The target is a caspase family p20 domain-containing protein from Bdelloidea.

Target sequence: MATLSGSMSKLHRKIALVIGNQSYSKRPLANSVNDANDLADALRIIGFQVTLGADCTHQKMANLIDDFADKIQDQDLVMFYFAGHGFQYKEQNYLLPVDADEKIKRETNIKFNSINAQETLESLSSQTSYVTIFILDCCREYLFDDTSKFRGAKSSGSGLHAMIAPGGTLLQFACAPGSLAADGGGQDRNGLYTKHLLKQISVPNKHVDLIFSSVGAEVYKESKGKQMPYRVSSVMIDDNIYLNAIDADSKRLPSPSSKRTPVPTTSCKPSGEHKPQPTLPKPSYSGNKTISFLSK

Starting minibinder sequence: MSLRVDFSGVSPRHREVARRAGLDPAEYGGPLLRMSEVEVILLRVYRAAADRELGPDDREFLNDVIRQLREWLREAREEERRAQ

In silico complex, binder last:
């Protein structure tokens, strides 16, 4: 296929809502805020307009979703990502805000203190968007304090329920519906699914289906089969969908890109090629900053 | 906004880990890195940190690299917005 950067009529605005909740008072998680922050950075770098929520209350989460839905324009590439707790109730999936632990004491509290995942998916995919990619990283056990008051809810140990993918959507579960990930060890900054998503999401000119199948394969392999991501597609587009399309001209004409004005060096070593050494003074107004890295 | 990195406190092993992960100012005509170059470097470091063969000590080092590059980028983007 020709490059998307060479055809302005095929360029799609990329917009994302990324939410990571971890600071639950009763059932905290370790990585969900890092997951969201790191994914938002990667998405911004590859050209997404990203709205980021970290440790959102119910009100904040609902407002972010409503505001994001209002921003969606025709032919947008839309992405939604949630990392945090989720559970099933009466065959519906609910995503937990960080204040839900203290507000959900019985089944009648669920609807008003959590976010229905299917309704969110439908609100983000109901227009003439190009494609909606919906990602749920909700693989961790969640237990209500008094299960006798939640007879219509399946325990969080049963994972999420299967969802219906409206037309034009790619639905990505970090775990197969009805299952959970094994407890992760460790000191990783990211959860297993999002670690591999970060590896794949920015790969240039890679079809979205291959991105997510690669994520799934890596998660499955690293977990030794204990975590199997699940994907549902109702996309009817007979074209490749790219998350990071780069200019084919940079492949044909690398010289202009490789000639970018380098930051000046006072000692130029003519290795490999003609890297002129402009002696521009470093603009102190641009916020020069040194980072000193340390080995421990 | 431009970034200068100082490796003087970095072991030879971690210096090589950083270089392989893409944090090498000489690759970009160093010693100063522009915001767009730091962005490319961050994406490469995310990929390196996901390597299953990476030992725990090297992973902790790269995680600290990620944390500091992210903070720098946040400041750089904020400064760019104020200049508009």
């Amino acid at each position: 296929m020709a490059t998307l950067s060479g055809s302005m009529s095929k360029l799609h605005r990329k917009i994302a809502l990324v939410i990571g909740n971890q600071s639950y008072s009763k059932r905290p998680l370790a990585n969900s805020v890092n997951d969201a922050n790191d994914l938002a950075d990667a998405l911004r770098i590859i050209g997404f307009q990203v709205t980021l929520g970290a440790d959102c209350t119910h009100q904040k989460m609902a407002n972010l979703i409503d505001d994001f839905a209002d921003k969606i324009q025709d032919q947008d590439l839309v992405m939604f990502y949630f990392a945090g707790h989720g559970f099933q109730y009466k065959e519906q999936n609910y995503l937990l805000p960080v204040d839900a632990d203290e507000k959900i004491k019985r089944e009648t509290n669920i609807k008003f203190n959590s976010i229905n995942a299917q309704e969110t998916l439908e609100s983000l995919s109901s227009q003439t968007s190009y494609v909606t990619i919906f990602i749920l990283d909700c693989c961790r056990e969640y237990l209500f304090d008094d299960t006798s008051k939640f007879r219509g809810a399946k325990s969080s140990g049963s994972g999420l329920h299967a969802m219906i993918a409206p037309g034009g959507t790619l639905l990505q579960f970090a775990c197969a519906p009805g299952s959970l990930a094994a407890d992760g060890g460790g000191q990783d900054r990211n959860g297993l699914y999002t670690k591999h998503l970060l590896k794949q999401i920015s790969v240039p000119n890679k079809h979205v289906d291959l991105i997510f199948s690669s994520v799934g394969a890596e998660v499955y392999k690293e977990s030794k089969g204990k975590q199997m991501p699940y994907r549902v597609s109702s996309v009817m587009i007979d074209d490749n969908i790219y998350l990071n399309a780069i200019d084919a001209d940079s492949k044909r004409l690398p010289s202009p890109s490789s000639k970018r004005t380098p930051v000046p060096t006072t000692s130029c070593k003519p290795s490999g090629e003609h890297k002129p050494q402009p002696t521009l003074p470093k603009p102190s107004y641009s916020g020069n900053k040194t980072i000193s890295f340390l080995s421990k | 906004m431009s970034l200068r990195v100082d490796f003087s406190g970095v072991s030879p092993r971690h210096r090589e880990v950083a270089r392989r992960a893409g944090l090498d100012p000489a690759e970009y005509g160093g010693p100063l890195l522009r915001m767009s170059e730091v962005e490319v470097i961050l994406l490469r470091v995310y990929r390196a940190a996901a390597d299953r063969e990476l030992g725990p000590d090297d992973r902790e080092f790269l995680n600290d690299v990620i944390r500091q590059l992210r903070e720098w980028l946040r400041e750089a983007r904020e400064e760019e917005r104020r200049a508009q």

The structures and binding outcomes described here are all computed predictions, not measurements.

The first design is R4->M + R70->Y. Binder R4 sits in the strand, pairing its backbone with target K289 and I291, while R70 in helix 3 forms salt bridges with target D38 and D41. The predicted effect is strongly negative, and the binder can no longer be placed reliably. Losing the positive charge opposite two aspartates is a plausible cause, though neither change is tested alone. The starting sequence remains the working design.

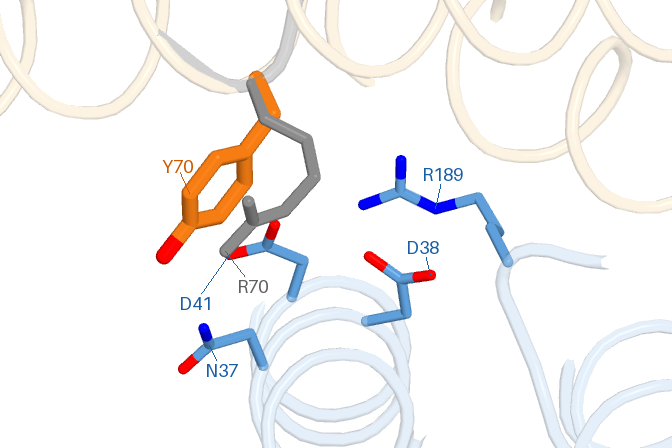
R70->Y overlaid on the earlier pose near target N37, D38, D41 and R189, with the old side chain gray, the new one orange and target residues blue. In every panel, a dashed line is a polar contact in that particular model; the text follows the consensus of the predictions, so the two can differ.

N63->D alters a helix 3 residue that rests against target R189. The modelled interface deteriorates, so the change is dropped. Despite the nearby arginine, D63 finds no stable partner. The binder shifts, losing the salt bridge from its R59 to target D188 and the contact from its I66 to target R189, which may account for the cost.

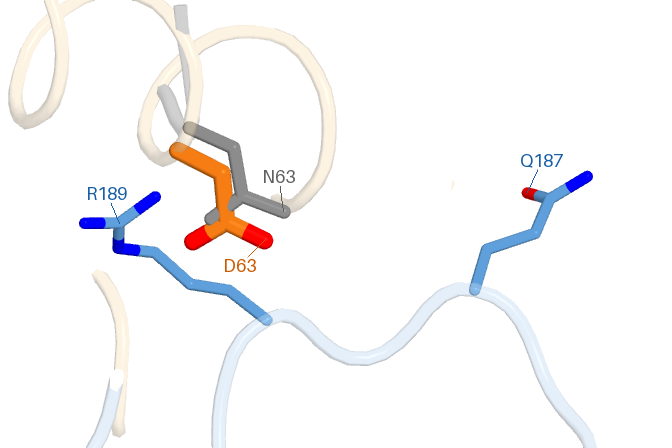
N63->D beside target Q187 and R189.

S2->K changes a strand residue whose backbone hydrogen-bonds to that of target K289. This is expected to help, and K2 enters the working design. The lysine makes the same backbone bond, so the contacts do not explain the gain.

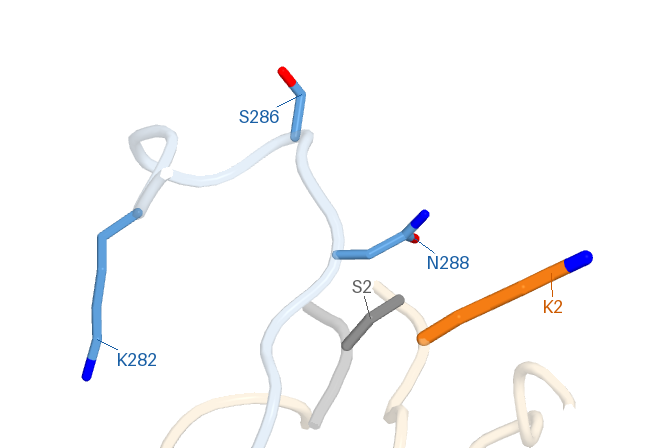
S2->K with target K282, S286 and N288.

Next comes R47->Q + E79->I. Binder R47 in helix 2 grazes target K199, S202 and V203, and E79 in helix 3 just reaches target S286 and G287. The pair is expected to hurt and is set aside. Q47 lies against target K199, while I79 only brushes target S286. Removing either charge could matter, but these light contacts offer no clear cause.

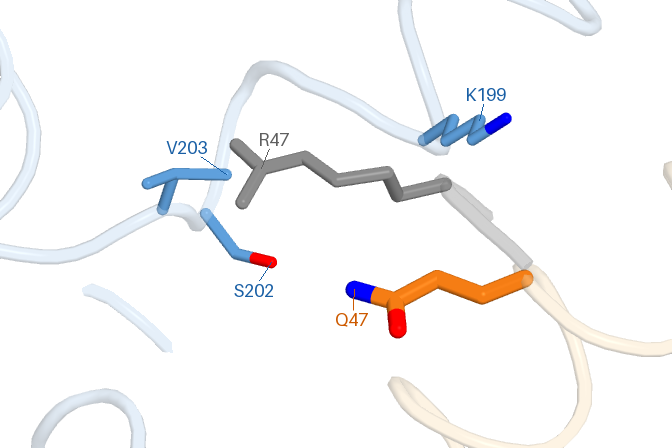
R47->Q near target K199, S202 and V203.

L69->E replaces a helix 3 leucine that leans on target F293. The result is expected to be a far weaker binder, and L69 stays. No dependable bound arrangement emerges. A carboxylate is costly to strip of water, so placing one against a phenyl ring probably disrupts the nonpolar packing here.

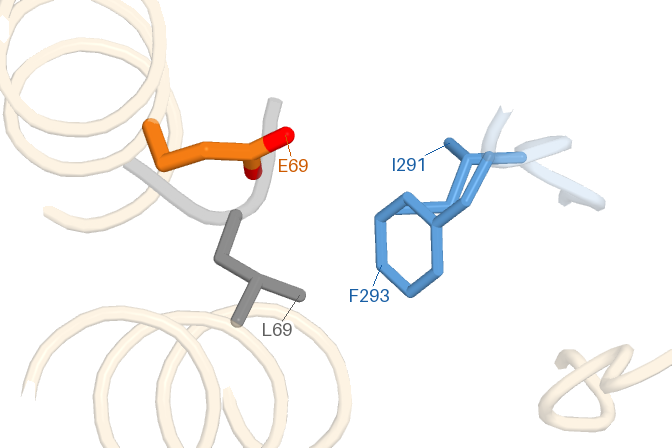
L69->E superimposed on the earlier pose, with target I291 and F293.

In M1->N + D6->F, the binder's terminal methionine starts out touching target K289. Its strand residue D6 pairs with the backbone of target I291 and F293 and hydrogen-bonds to target S292. The modelled interface deteriorates sharply, and neither change is kept. N1 hardly reaches target G287. F6 retains the pairing and contacts target T290 and S292, but the S292 hydrogen bond disappears, as do bonds from binder G9 and S11 to target S295. The polar network seems to fray, though either change could contribute.

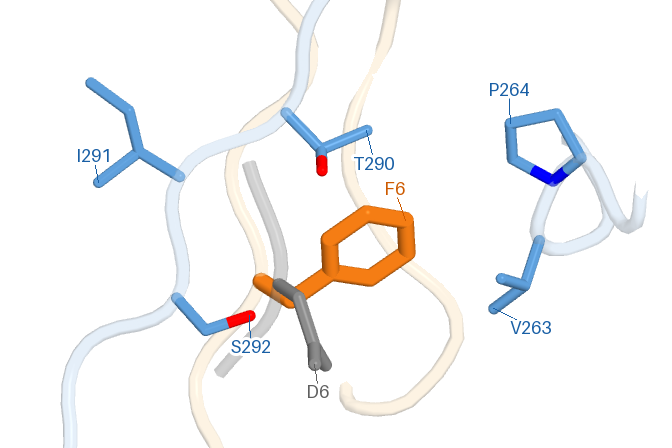
D6->F among target V263, P264, T290, I291 and S292.

V65->S involves another helix 3 residue in contact with target F293. The predicted effect is negative, so valine is retained. Serine still touches the ring, but binder D6 and S11 lose hydrogen bonds to target S292 and S295, respectively. A small polar side chain probably supports F293 less well, loosening the neighboring stretch of target.

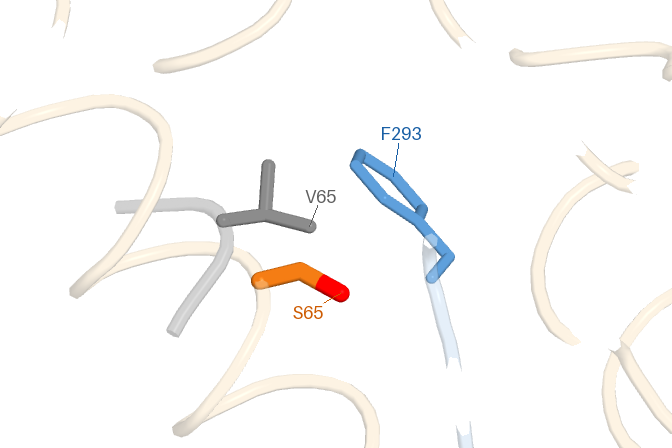
V65->S next to target F293.

K2->A + E79->R combines the strand position paired with target K289 and the helix 3 position skimming target S286 and G287. A weaker binder is expected, and the working design stands. A2 preserves the backbone bond, while R79 comes close to the positive charge of target K289. That repulsion, the loss of the binder's lysine, or both could be responsible.

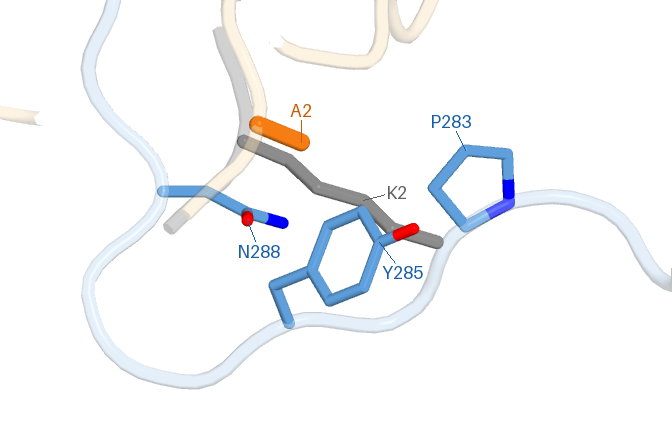
K2->A near target P283, Y285 and N288, with the old binder laid onto the new pose.

R52->Y lies in the loop between helices 2 and 3, where the arginine contacts target E222. The modelled interface improves, and Y52 is carried forward. Tyrosine sits against target K221 and E222 and hydrogen-bonds to K221, while binder E79 gains contact with target S286. A neutral ring with a hydroxyl may suit this patch of mixed charge better than another cation does.

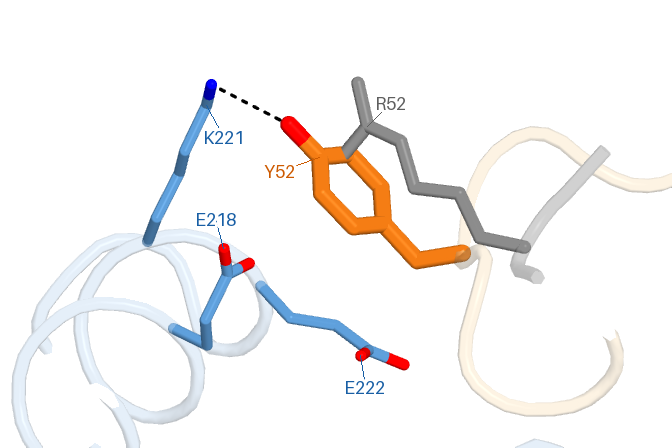
R52->Y with target E218, K221 and E222.

R47->I changes the helix 2 arginine, now resting on target K199. It is expected to hurt and is not adopted. Isoleucine still contacts K199, but the binder moves: its Y46 trades a hydrogen bond with target D38 for one with D41 and leaves target L198. Arginine's reach and polar tip may help position this helix, which would also fit the earlier design containing Q47.

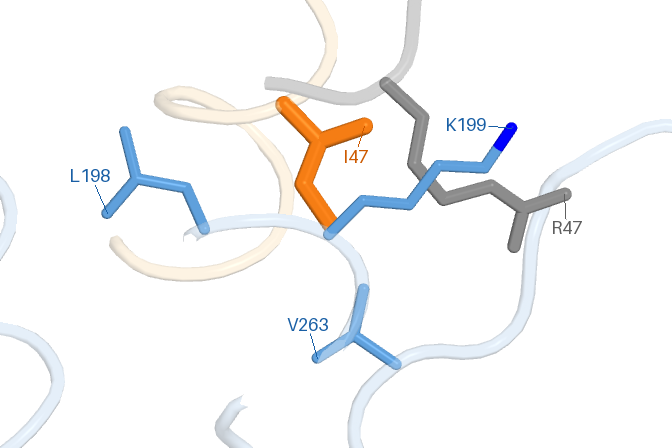
R47->I beside target L198, K199 and V263.

V5->L + V40->I enlarges two binder valines. V5 in the strand touches target F293, whereas V40 in helix 2 has no consistent target partner. The predicted effect is positive, and both join the working design. L5 stays on F293 and I40 still lacks a partner, while binder L3 gains target T290 and binder L69 loses F293. The extra bulk may improve packing at the interface or within the binder, but the credit cannot be divided.

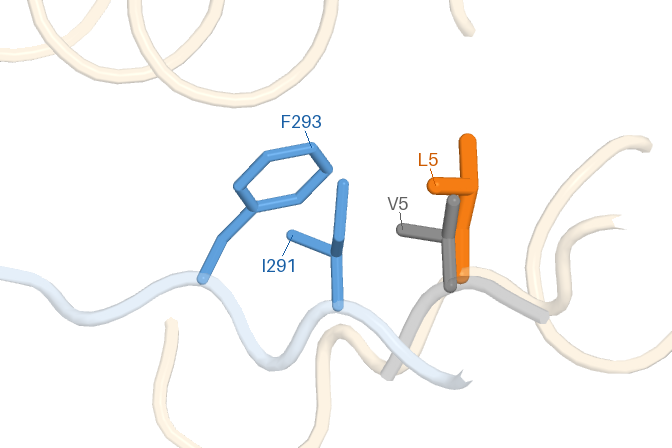
V5->L near target I291 and F293.

K2->S restores the original residue at the strand position bonded to target K289. This is expected to be a weaker binder, so K2 remains. Serine adds a backbone bond to target G287, yet contacts from binder R4 to target T290 and binder Y28 to target P256 vanish. Lysine is thus preferred to serine in two backgrounds, although the reason is still unclear.

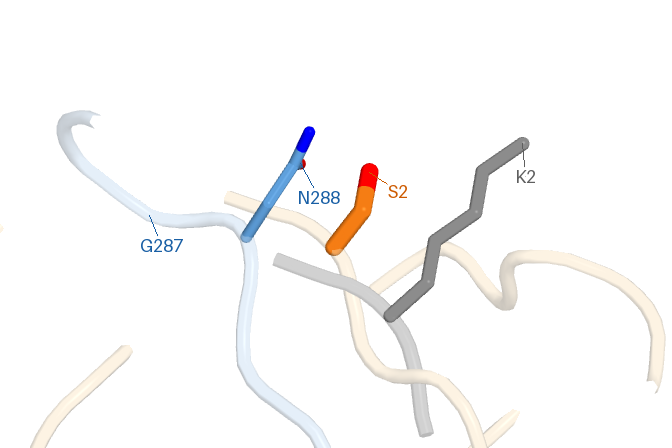
K2->S alongside target G287 and N288.

Y46->L replaces a helix 2 tyrosine that hydrogen-bonds to target D38 and lies against D38 and L198. The change is expected to help and becomes part of the working design. Leucine keeps only the packing with D38, but binder L42 now meets target D41 and I45, and binder I40 reaches target P254. Some contacts go, including binder Y52 with target K221. The smaller side chain probably lets helix 2 settle differently, repaying the lost hydrogen bond.

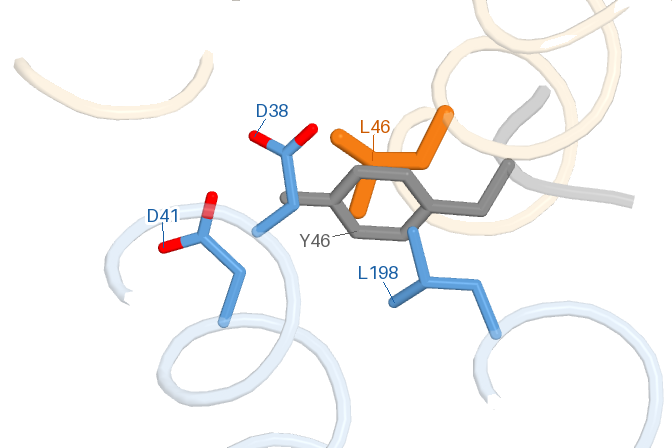
Y46->L with target D38, D41 and L198.

L42->K alters that helix 2 leucine lying across target D41 and I45. The modelled interface deteriorates badly, and the change is discarded. Lysine forms no lasting contact, even with D41 available. The binder shifts, and its E39, I40 and L43 lose target I45, P254 and A42, respectively. This position appears to need nonpolar packing more than a complementary charge.

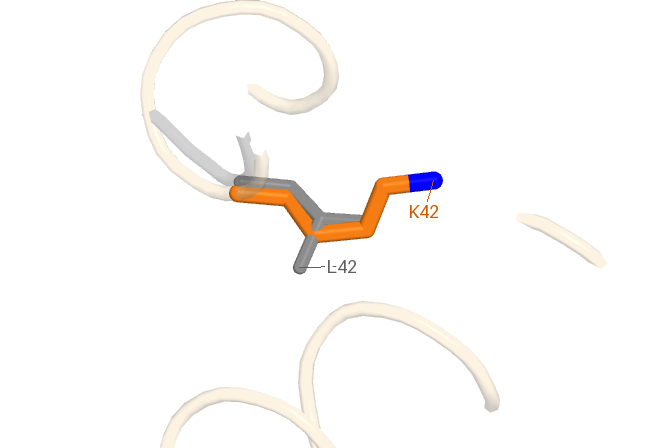
L42->K with the old binder laid onto the new pose and no target residue near enough to draw.

D64->W swaps out a helix 3 aspartate that forms a salt bridge with target K296. The predicted effect is negative, leaving D64 in place. Tryptophan reaches target F293 and L294, but binder M1 and L3 lose target K289 and T290. The added nonpolar contact apparently cannot offset the missing salt bridge and disturbed strand.

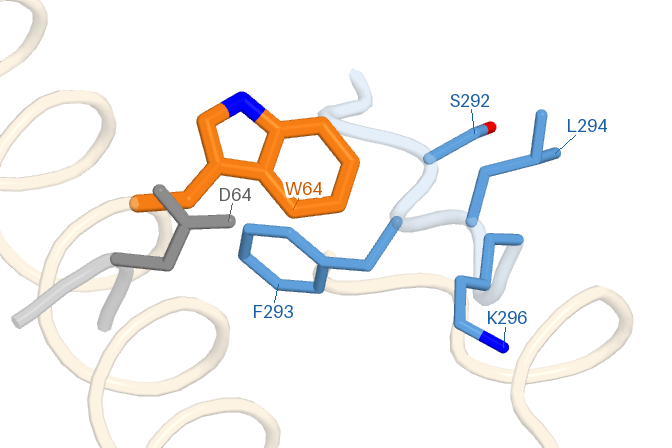
D64->W near target S292, F293, L294 and K296.

N63->D returns in a background where the asparagine hydrogen-bonds to target R189. Predicted binding is essentially unchanged, and the working design keeps N63. This time D63 forms a salt bridge with R189, and binder D51 gains others with target K195 and K199. However, binder Y52 loses its newer contacts with target D188, N190 and L192, so gains and losses may cancel. The same change can evidently behave differently as its surroundings change.

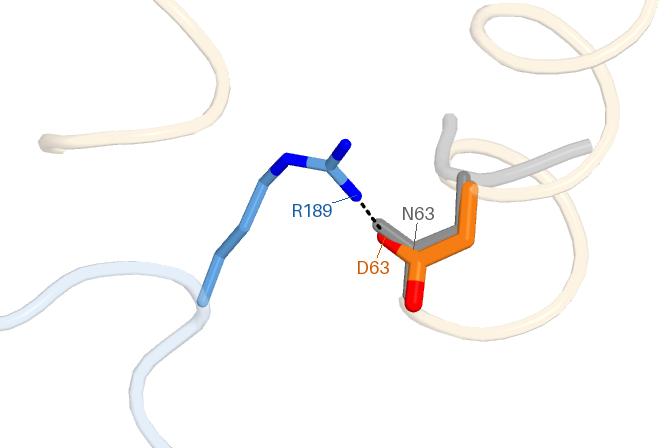
N63->D facing target R189.

R4->D reverses the charge of the strand residue that pairs with target K289 and I291 and rests on T290. It is expected to hurt, so R4 is kept. Aspartate maintains those contacts and adds a hydrogen bond to T290, but binder M1 loses target K289 and binder I40 loses target P254. These losses elsewhere may outweigh the local gain.

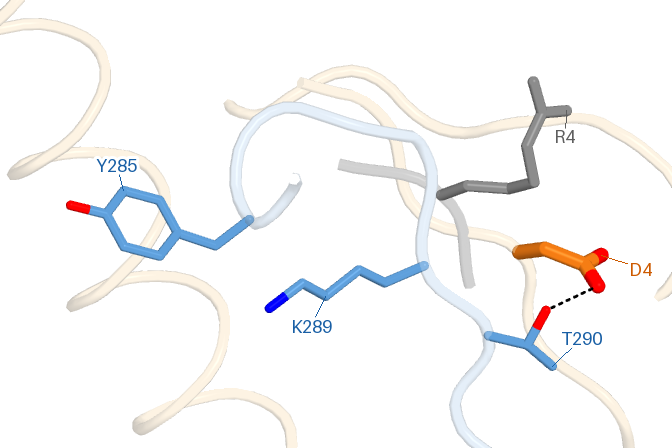
R4->D with target Y285, K289 and T290.

The best design overall carries S2->K + V5->L + V40->I + Y46->L + R52->Y. It has a confidently modelled interface and is expected to be a much stronger binder than the start.

Final sequence: MKLRLDFSGVSPRHREVARRAGLDPAEYGGPLLRMSEVEIILLRVLRAAADYELGPDDREFLNDVIRQLREWLREAREEERRAQ

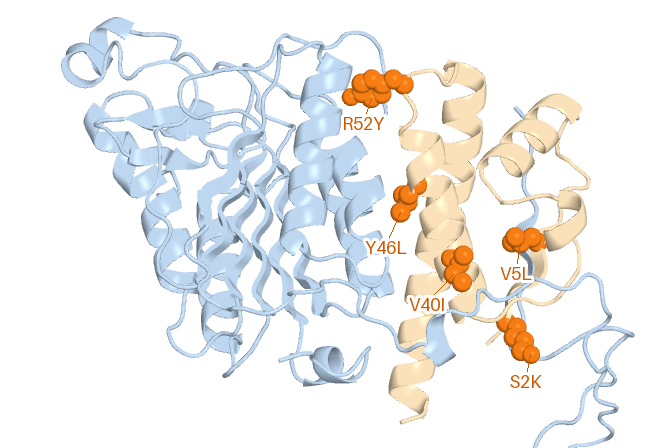
The final complex, with the target pale blue, the binder pale orange and side chains that differ from the start as orange spheres.

For this target, the predictions favor a binder strand whose positions 2, 4 and 6 pair with the backbone of target K289, I291 and F293. Side chains matter even when that pairing survives: lysine is preferred to serine at 2, and arginine to aspartate at 4. Polar binder residues D6, S11 and H14 hold target S292 and S295, while nonpolar L5, F7, V10 and V65 gather around target F293.

On helix 2, the models favor leucines at 42, 43 and 46 against the target helix running from D38 to I45, plus arginine at 47 near target K199 and S202. Tyrosine suits binder position 52, where it ends up hydrogen-bonding to the backbone of target N190 and L192. Helix 3 supplies complementary charges: R59 for target D188, R70 for target D38 and D41, E60 and D64 for target K296, and E75 for target K289.

The predictions argue against putting charge into the nonpolar sites at binder 42 and 69, serine at 65, or a bulky aromatic at 64. Aromatics at 6 and 70 also look risky, though each appears only alongside another change. A new hydrogen bond or salt bridge is not enough to improve predicted binding, so weigh it against what the rest of the interface gives up.